The target is a DUF4440 domain-containing protein from Strongyloidea: MHVLHPYTNAKNILKPLVDQYIKAIEDQQWDKTVAFFDDDGVLVQAGKKGVYGKEAIKQELQEFDKMAGKRKTKILSDTYQMTQDYVIITTDYESTTEKMGVLKGKATQIWKKSNNKYLIYHEMFSIA

The starting design is a 63-residue minibinder: MKKLSDSNLTSQEQNDAHIQEWLDEVIASGDKEALEDAEIVAQQLDLSPEQKEEFEKVKKSFQ

This is the structural model for those sequences.
Amino acid sequence: MHVLHPYTNAKNILKPLVDQYIKAIEDQQWDKTVAFFDDDGVLVQAGKKGVYGKEAIKQELQEFDKMAGKRKTKILSDTYQMTQDYVIITTDYESTTEKMGVLKGKATQIWKKSNNKYLIYHEMFSIA
Amino acid sequence: MKKLSDSNLTSQEQNDAHIQEWLDEVIASGDKEALEDAEIVAQQLDLSPEQKEEFEKVKKSFQ
Repeated sequence: MHVLHPYTNAKNILKPLVDQYIKAIEDQQWDKTVAFFDDDGVLVQAGKKGVYGKEAIKQELQEFDKMAGKRKTKILSDTYQMTQDYVIITTDYESTTEKMGVLKGKATQIWKKSNNKYLIYHEMFSIA
Repeated sequence: MKKLSDSNLTSQEQNDAHIQEWLDEVIASGDKEALEDAEIVAQQLDLSPEQKEEFEKVKKSFQ
């Protein structure tokens, strides 16, 4: 029987990367934003659309940005769970946008440790 | 050094303060496995030369 070890320091390890990912979005730096994704990365808006790969992810990010405009994002709560090669991050967030007002969202991100890097392998988000 | 609680921090000053807090937390952990993962993260972060030097000192303190 395997006992799941709590990864008590997972947030201490990845928080700076998550902050830089959010900042890249706020600064509308789409090449930087997409560089956080694995080559096989997937971005899903729950109940609406999923896209695979960096080119499709970039297009999706830019399409959402055209609708919402520039935004500032505040993390309301977050949890971090680490396995051997993966970190699962669940967030509740609030984005203040130029064109869509205040959006409340939830995201689940799976970051993968591969080739001496942590990259987003899967992100699913929903907007209330 | 300016603190995160100061209301007039520039974007760069906020980033520097977050990086310093992160380094302090890695040191406080005393966990060599956490340090190994932190090194991976540090290579992906846009650290200043001063922050890189501080991280090297942290790595040596775990030896």

The site combines a helical stretch of the target, from Asn9 to Gln20, with its Lys113 and Asn116 to Tyr118. The binder lays its first two helices against this surface. All structures and binding outcomes here are computed, not measured. Each candidate mutates the working design, meaning the best binder so far.

## Candidate 1

Binder Trp22, in helix 1, touches target Asn12 and Pro16 and hydrogen-bonds to the backbone of Asn12 and Ile13. Does W22F leave the target bound more firmly?

Result: Yes, the prediction is firmer binding, and W22F is kept. Phe22 rests on target Ile13 and Pro16, while a shifted pose lets binder Asn15 hydrogen-bond to target Pro16 and Asp19. The smaller ring may fit this nonpolar patch better.

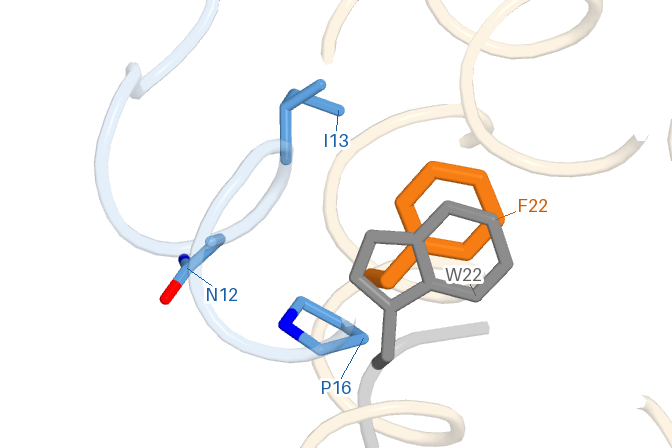
W22F, with the old side chain gray, the new one orange, and target Asn12, Ile13 and Pro16 blue. Here and below, any dashes link polar atoms that lie close in one sampled model; the discussion ignores those that don't recur across predictions.

## Candidate 2

Binder His18 touches target Lys15 and hydrogen-bonds to Asp19; binder Gln20 and Phe62 make no lasting contact. Is binding gained or reduced with H18Y+Q20L+F62L?

Result: Predicted binding is reduced. Tyr18 only grazes target Asp19, and binder Asn15 loses hydrogen bonds. That thinner polar network may be responsible, but no single mutation can be blamed.

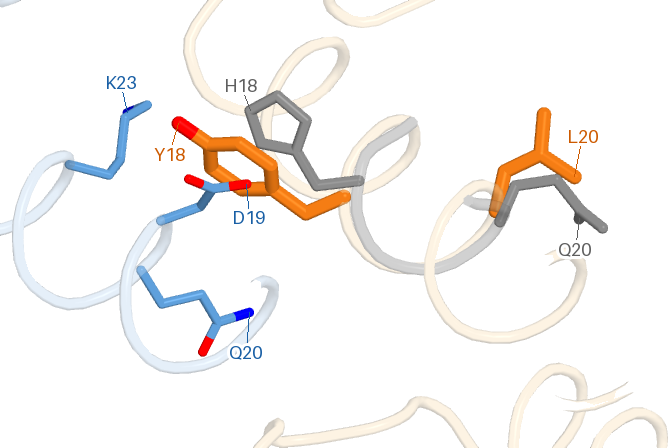
H18Y+Q20L near target Asp19, Gln20 and Lys23.

## Candidate 3

Binder Asn15 hydrogen-bonds to target Pro16, Asp19 and Gln20; His18 meets target Lys15 and Asp19; Phe22 covers target Ile13 and Pro16. What would you anticipate from N15Y+H18F+F22S?

Result: A large predicted decline, with no reliable placement of the binder. Removing hydrogen bonds and nonpolar contact together probably loosens helix 1.

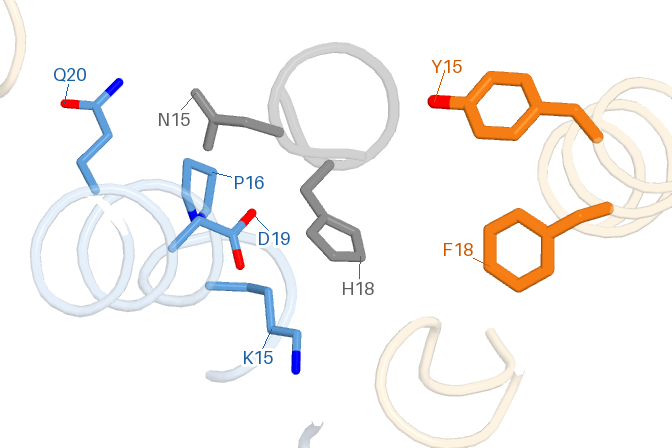
N15Y+H18F overlaid on the earlier pose, beside target Lys15, Pro16, Asp19 and Gln20.

## Candidate 4

Binder Asp37, in helix 2, forms a salt bridge with target Lys113. Would D37S hold the target more firmly?

Result: No, far less firmly in the model, which finds no convincing arrangement. Short, neutral serine cannot replace the charge pair, the likely cause.

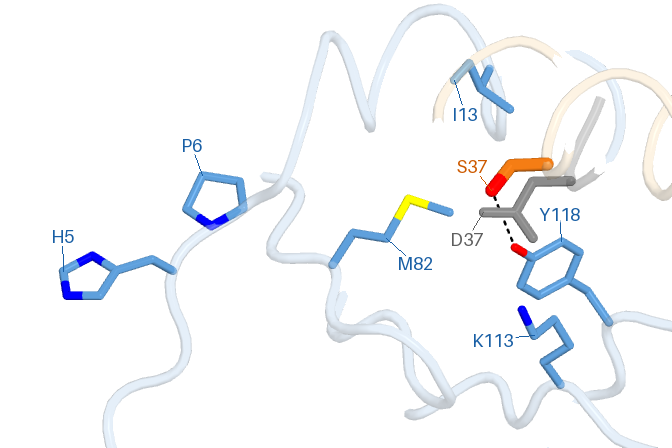
D37S among target Ile13, Met82, Lys113 and Tyr118.

## Candidate 5

Binder Glu21 brushes target Asn12, Glu33 hydrogen-bonds to target His5, and Gln44 lies against target Leu17, Lys117 and Tyr118, bonding to the latter's backbone. Does E21P+E33F+Q44R gain or lose binding?

Result: Predicted binding drops sharply, and the pose is uncertain. Proline may disrupt helix 1, or arginine may fit poorly beside target Lys117; the effects cannot be separated.

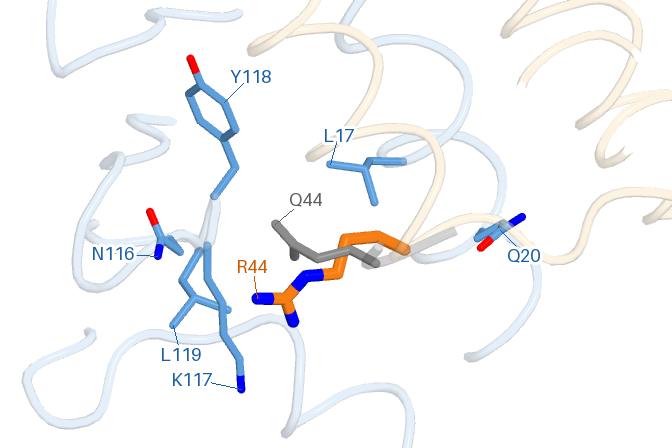
Q44R overlaid on the earlier pose, near target Leu17, Lys117 and Tyr118.

## Candidate 6

Binder Asp37 pairs with target Lys113, Gln44 bonds to target Tyr118, and Asp46 bonds through its backbone to target Gln20. What would you expect from D37A+Q44F+D46Q?

Result: A steep computed decline, without a dependable pose. Losing the salt bridge and the Gln44 amide together plausibly unseats helix 2.

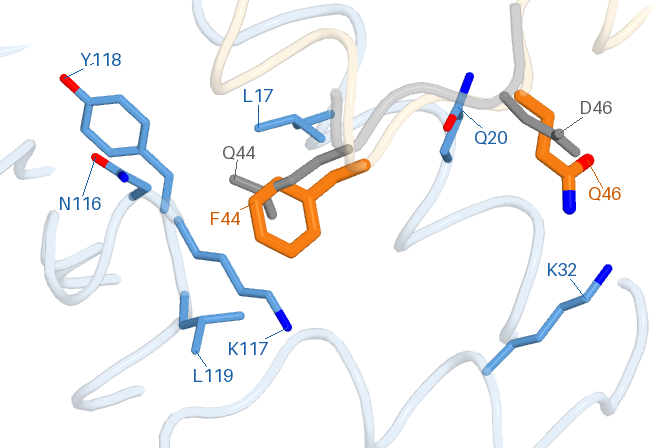
Q44F+D46Q overlaid on the earlier pose, near target Leu17, Gln20 and Tyr118.

## Candidate 7

Binder Leu45, in the loop after helix 2, nestles against target Pro16, Leu17 and Gln20. Does L45E tighten the hold?

Result: No, the predicted hold is far weaker, and no clear complex emerges. A charge is probably costly against this largely nonpolar patch.

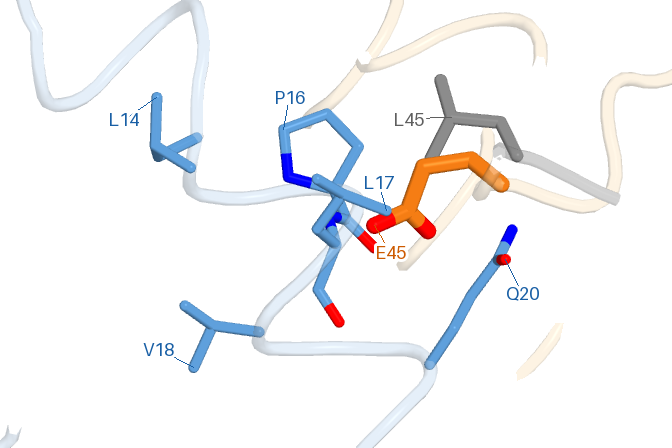
L45E overlaid on the earlier pose, beside target Pro16, Leu17 and Gln20.

## Candidate 8

Binder His18 lies against target Lys15 and Asp19, hydrogen-bonding to the aspartate. Is binding gained or reduced with H18F alone?

Result: Greatly reduced, by prediction, with the binder's position unresolved. Phenylalanine keeps a ring but has no polar group, suggesting that the hydrogen bond matters.

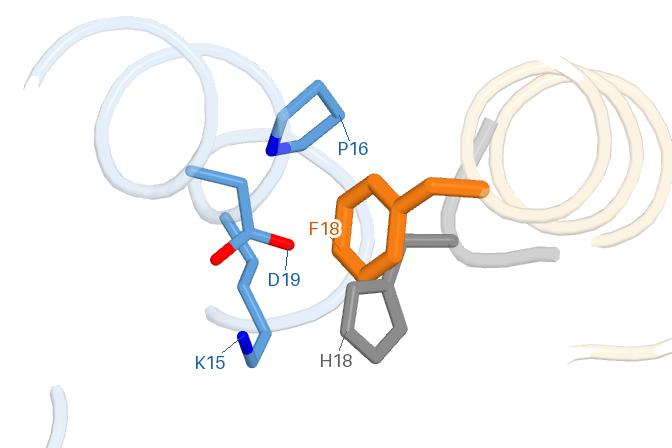
H18F beside target Lys15, Pro16 and Asp19.

## Candidate 9

Binder Asn15 hydrogen-bonds to target Asp19, Gln20 and the Pro16 backbone. If you tried N15D, what would you anticipate?

Result: A decline in modelled binding. Asp15 merely brushes target Lys23, and binder Ile19 leaves target Pro16. Aspartate lacks the amide's hydrogen-bond donor and may be repelled by target Asp19.

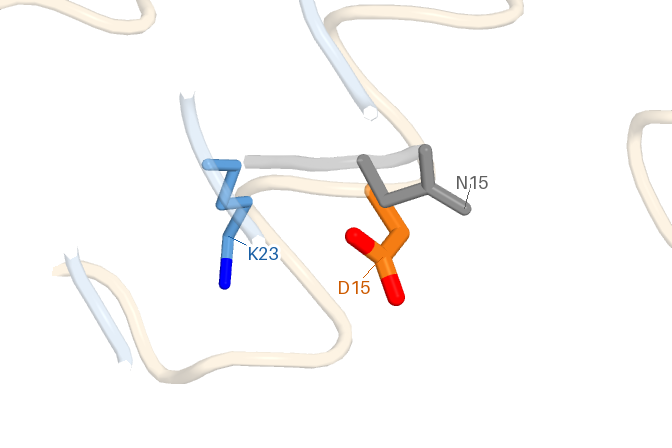
N15D near target Lys23.

## Candidate 10

Binder Ser11 skims target Glu26 and Lys72, Ile40 sits against target Lys113 and Asn116 to Tyr118, and Leu45 covers target Pro16, Leu17 and Gln20. Does binding rise or fall with S11H+I40M+L45S?

Result: Predicted binding falls a long way, and no trustworthy pose remains. Reshaping one hydrophobic side chain while removing another is a plausible cause.

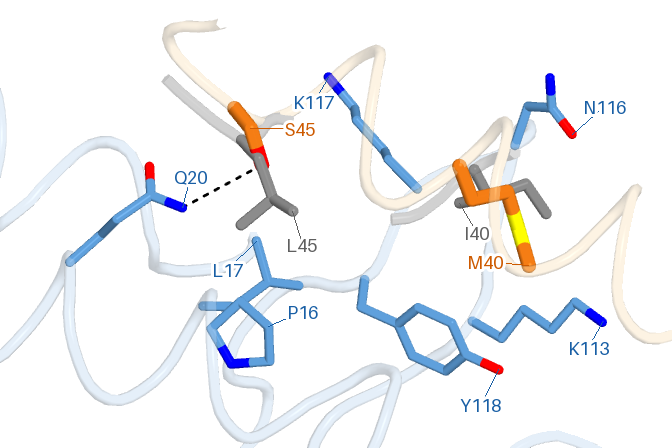
I40M+L45S with target Pro16, Leu17, Lys113 and Tyr118.

## Candidate 11

Binder His18 contacts target Lys15 and Asp19, whereas binder Ile27 and Phe62 have no regular target partner. Does H18Y+I27K+F62L leave the target bound more firmly?

Result: Yes, far more firmly by prediction, and this becomes the working design. In a shifted pose, Tyr18 hydrogen-bonds to target Lys15 and Asp19 and lies against Pro16. Binder Ser11 gains a bond to target Gln20, and Asp37 to target Asn9. Candidate 2 also carries H18Y+F62L, so the benefit appears to depend on binder position 20 or 27, for reasons the contacts do not reveal.

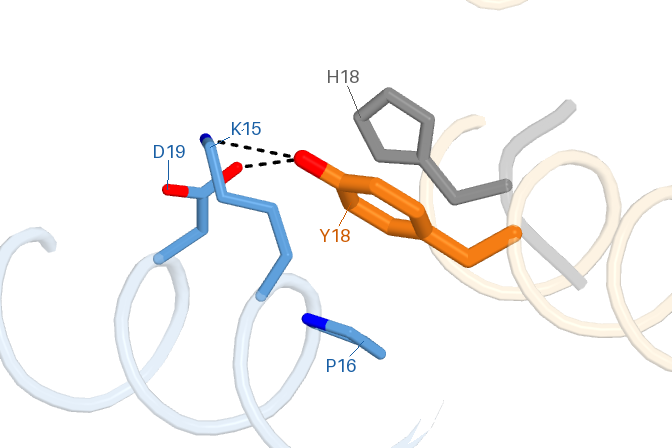
H18Y beside target Lys15, Pro16 and Asp19.

## Candidate 12

Binder Glu25 hydrogen-bonds to target Asn12, Leu45 touches target Pro16, and Glu36 has no consistent contact. What would you expect from E25G+E36H+L45R?

Result: A large predicted decline, with no settled pose. Glycine may weaken helix 1, and arginine again puts charge at position 45, though neither effect is isolated.

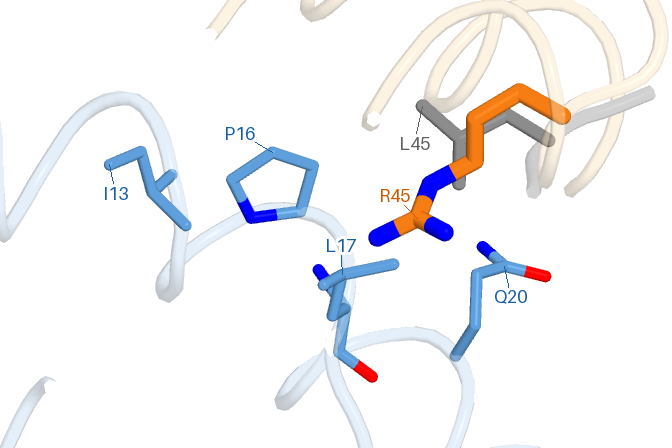
L45R overlaid on the earlier pose, near target Ile13, Pro16, Leu17 and Gln20.

## Candidate 13

Binder Ile40 fits against target Lys113, Asn116, Lys117 and Tyr118. Would I40L strengthen the grip?

Result: No, the computed grip is much weaker. Leu40 keeps these neighbours except target Lys117, and binder Gln43 loses its bond to target Asn116. The side chains are isomers, so branching probably matters here.

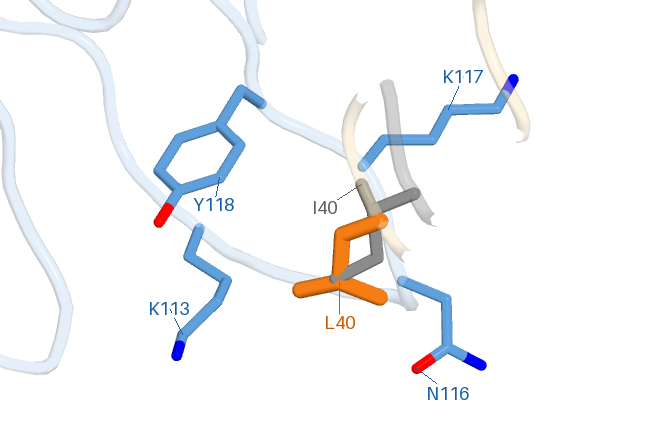
I40L against target Lys113, Asn116, Lys117 and Tyr118.

## Candidate 14

Binder Gln44 touches target Leu17, Lys117 and Tyr118 and hydrogen-bonds to that tyrosine's backbone. Is binding gained or reduced with Q44W?

Result: Sharply reduced in the model. The binder docks differently, with Trp44 meeting target Gln81, Ile88, Thr90 and Thr108. The bulky ring probably cannot reproduce glutamine's fit at the original site.

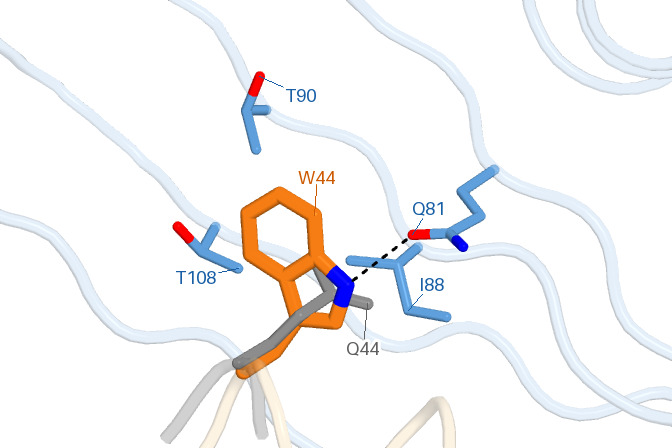
Q44W with target Gln81, Ile88, Thr90 and Thr108, the old binder overlaid on the new pose.

## Candidate 15

Binder Tyr18 bonds to target Lys15 and Asp19, Val41 touches target Ile13 and Leu17, and Glu33 now has no stable partner. What would you anticipate from Y18F+E33K+V41I?

Result: A predicted decline. The binder relocates, placing Phe18 by target Val42, Tyr121 and His122, Lys33 by target Gln84, and Ile41 by target Tyr86 and Ile110. The missing hydroxyl may contribute, but so may the other mutations.

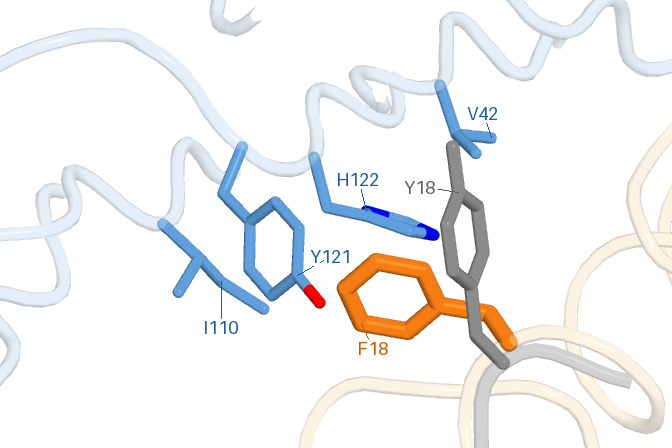
Y18F near target Val42, Tyr121 and His122, the old binder overlaid on the new pose.

## Candidate 16

Binder Tyr18 spans target Lys15, Pro16 and Asp19. Does restoring histidine with Y18H hold the target more firmly?

Result: No, predicted binding is far weaker. His18 still bonds to target Asp19 but not Lys15, and the pose shifts, undoing contacts gained in candidate 11. This isolates tyrosine's value in the working design, probably a matter of its longer reach.

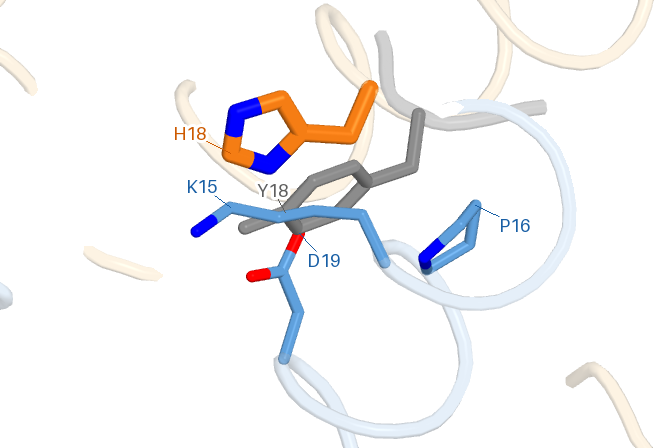
Y18H beside target Lys15, Pro16 and Asp19.

## Candidate 17

Binder Ser29, ending helix 1, rests against target His2 and Leu4. Does binding rise or fall with S29T?

Result: Computed binding falls steeply. Thr29 only skims target Leu4, and binder Ser11, Asn15 and Tyr18 lose hydrogen bonds. The added methyl group may disturb how the whole helix sits.

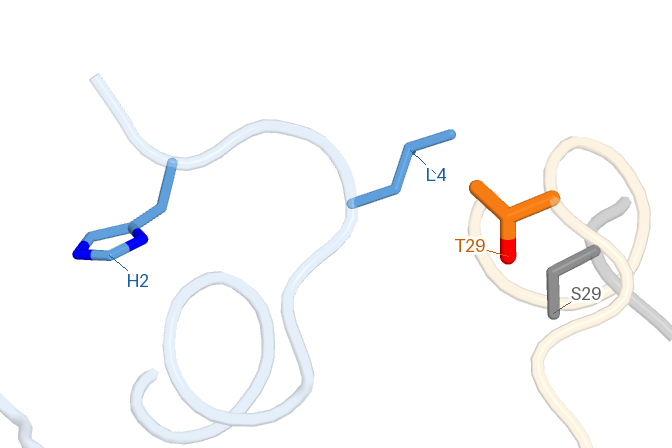
S29T near target His2 and Leu4.

## Candidate 18

Binder Gly30, in the loop after helix 1, lightly contacts target Met1 and His2. What would you expect from G30Y?

Result: A large predicted decline. Tyr30 finds no lasting partner, the pose shifts, and binder Tyr18 loses its bonds to target Lys15 and Asp19. The turn may need glycine's backbone freedom.

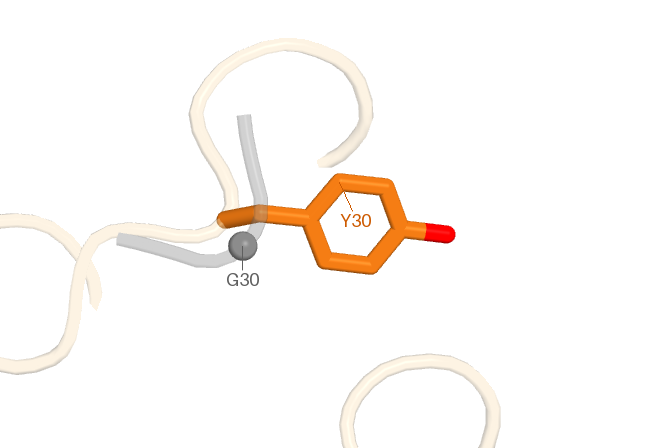
G30Y, with no target residue close enough to be drawn.

## Candidate 19

Binder Tyr18 lies against target Pro16 while hydrogen-bonding to Lys15 and Asp19. Would Y18Q leave the target bound more firmly?

Result: No, much less firmly by prediction. Gln18 touches target Asp19 and bonds to target Gln20, but the pose shifts and binder Phe22 leaves target Asn12 and Ile13. Polarity without the ring seems insufficient.

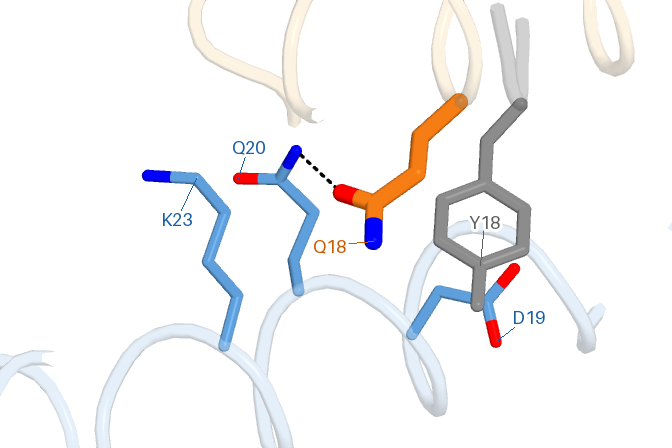
Y18Q near target Asp19, Gln20 and Lys23.

## What this target wants

The best design is candidate 11, which carries H18Y+W22F+I27K+F62L and is predicted to bind far better than the start: MKKLSDSNLTSQEQNDAYIQEFLDEVKASGDKEALEDAEIVAQQLDLSPEQKEEFEKVKKSLQ

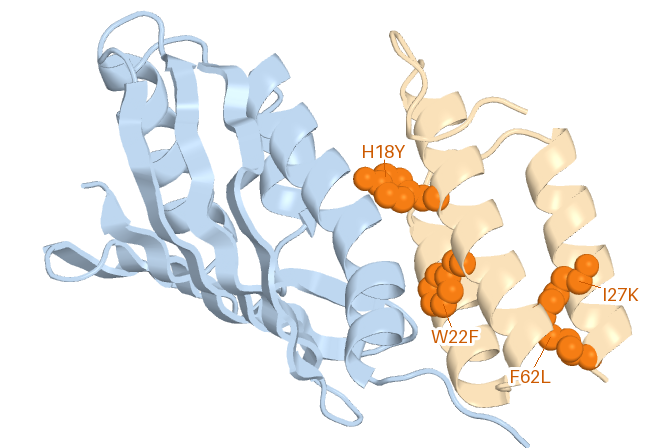
The whole final complex, with the target pale blue, the binder pale orange and the mutated side chains as orange spheres.

On binder helix 1, the predictions favor Tyr18, offering both a ring and a hydroxyl to target Lys15, Pro16 and Asp19, although its benefit depends on the surrounding sequence. They prefer phenylalanine to tryptophan at position 22, by target Asn12 and Ile13, and a neutral amide at 15, by target Gln20. Small Ser29 and Gly30 suit the turn beside the target's N-terminus.

On helix 2 and the following loop, they favor acidic Asp37 opposite target Lys113, beta-branched Ile40 against target Asn116 to Tyr118, Gln44 bonding to the target Tyr118 backbone, and nonpolar Leu45 over target Pro16.

They argue against charge at binder positions 15 and 45, losing the charge at 37, extra bulk at 29, 30 or 44, and a purely nonpolar ring at 18. Even conservative mutations such as I40L and S29T carry large predicted costs, so shape deserves as much attention as chemistry.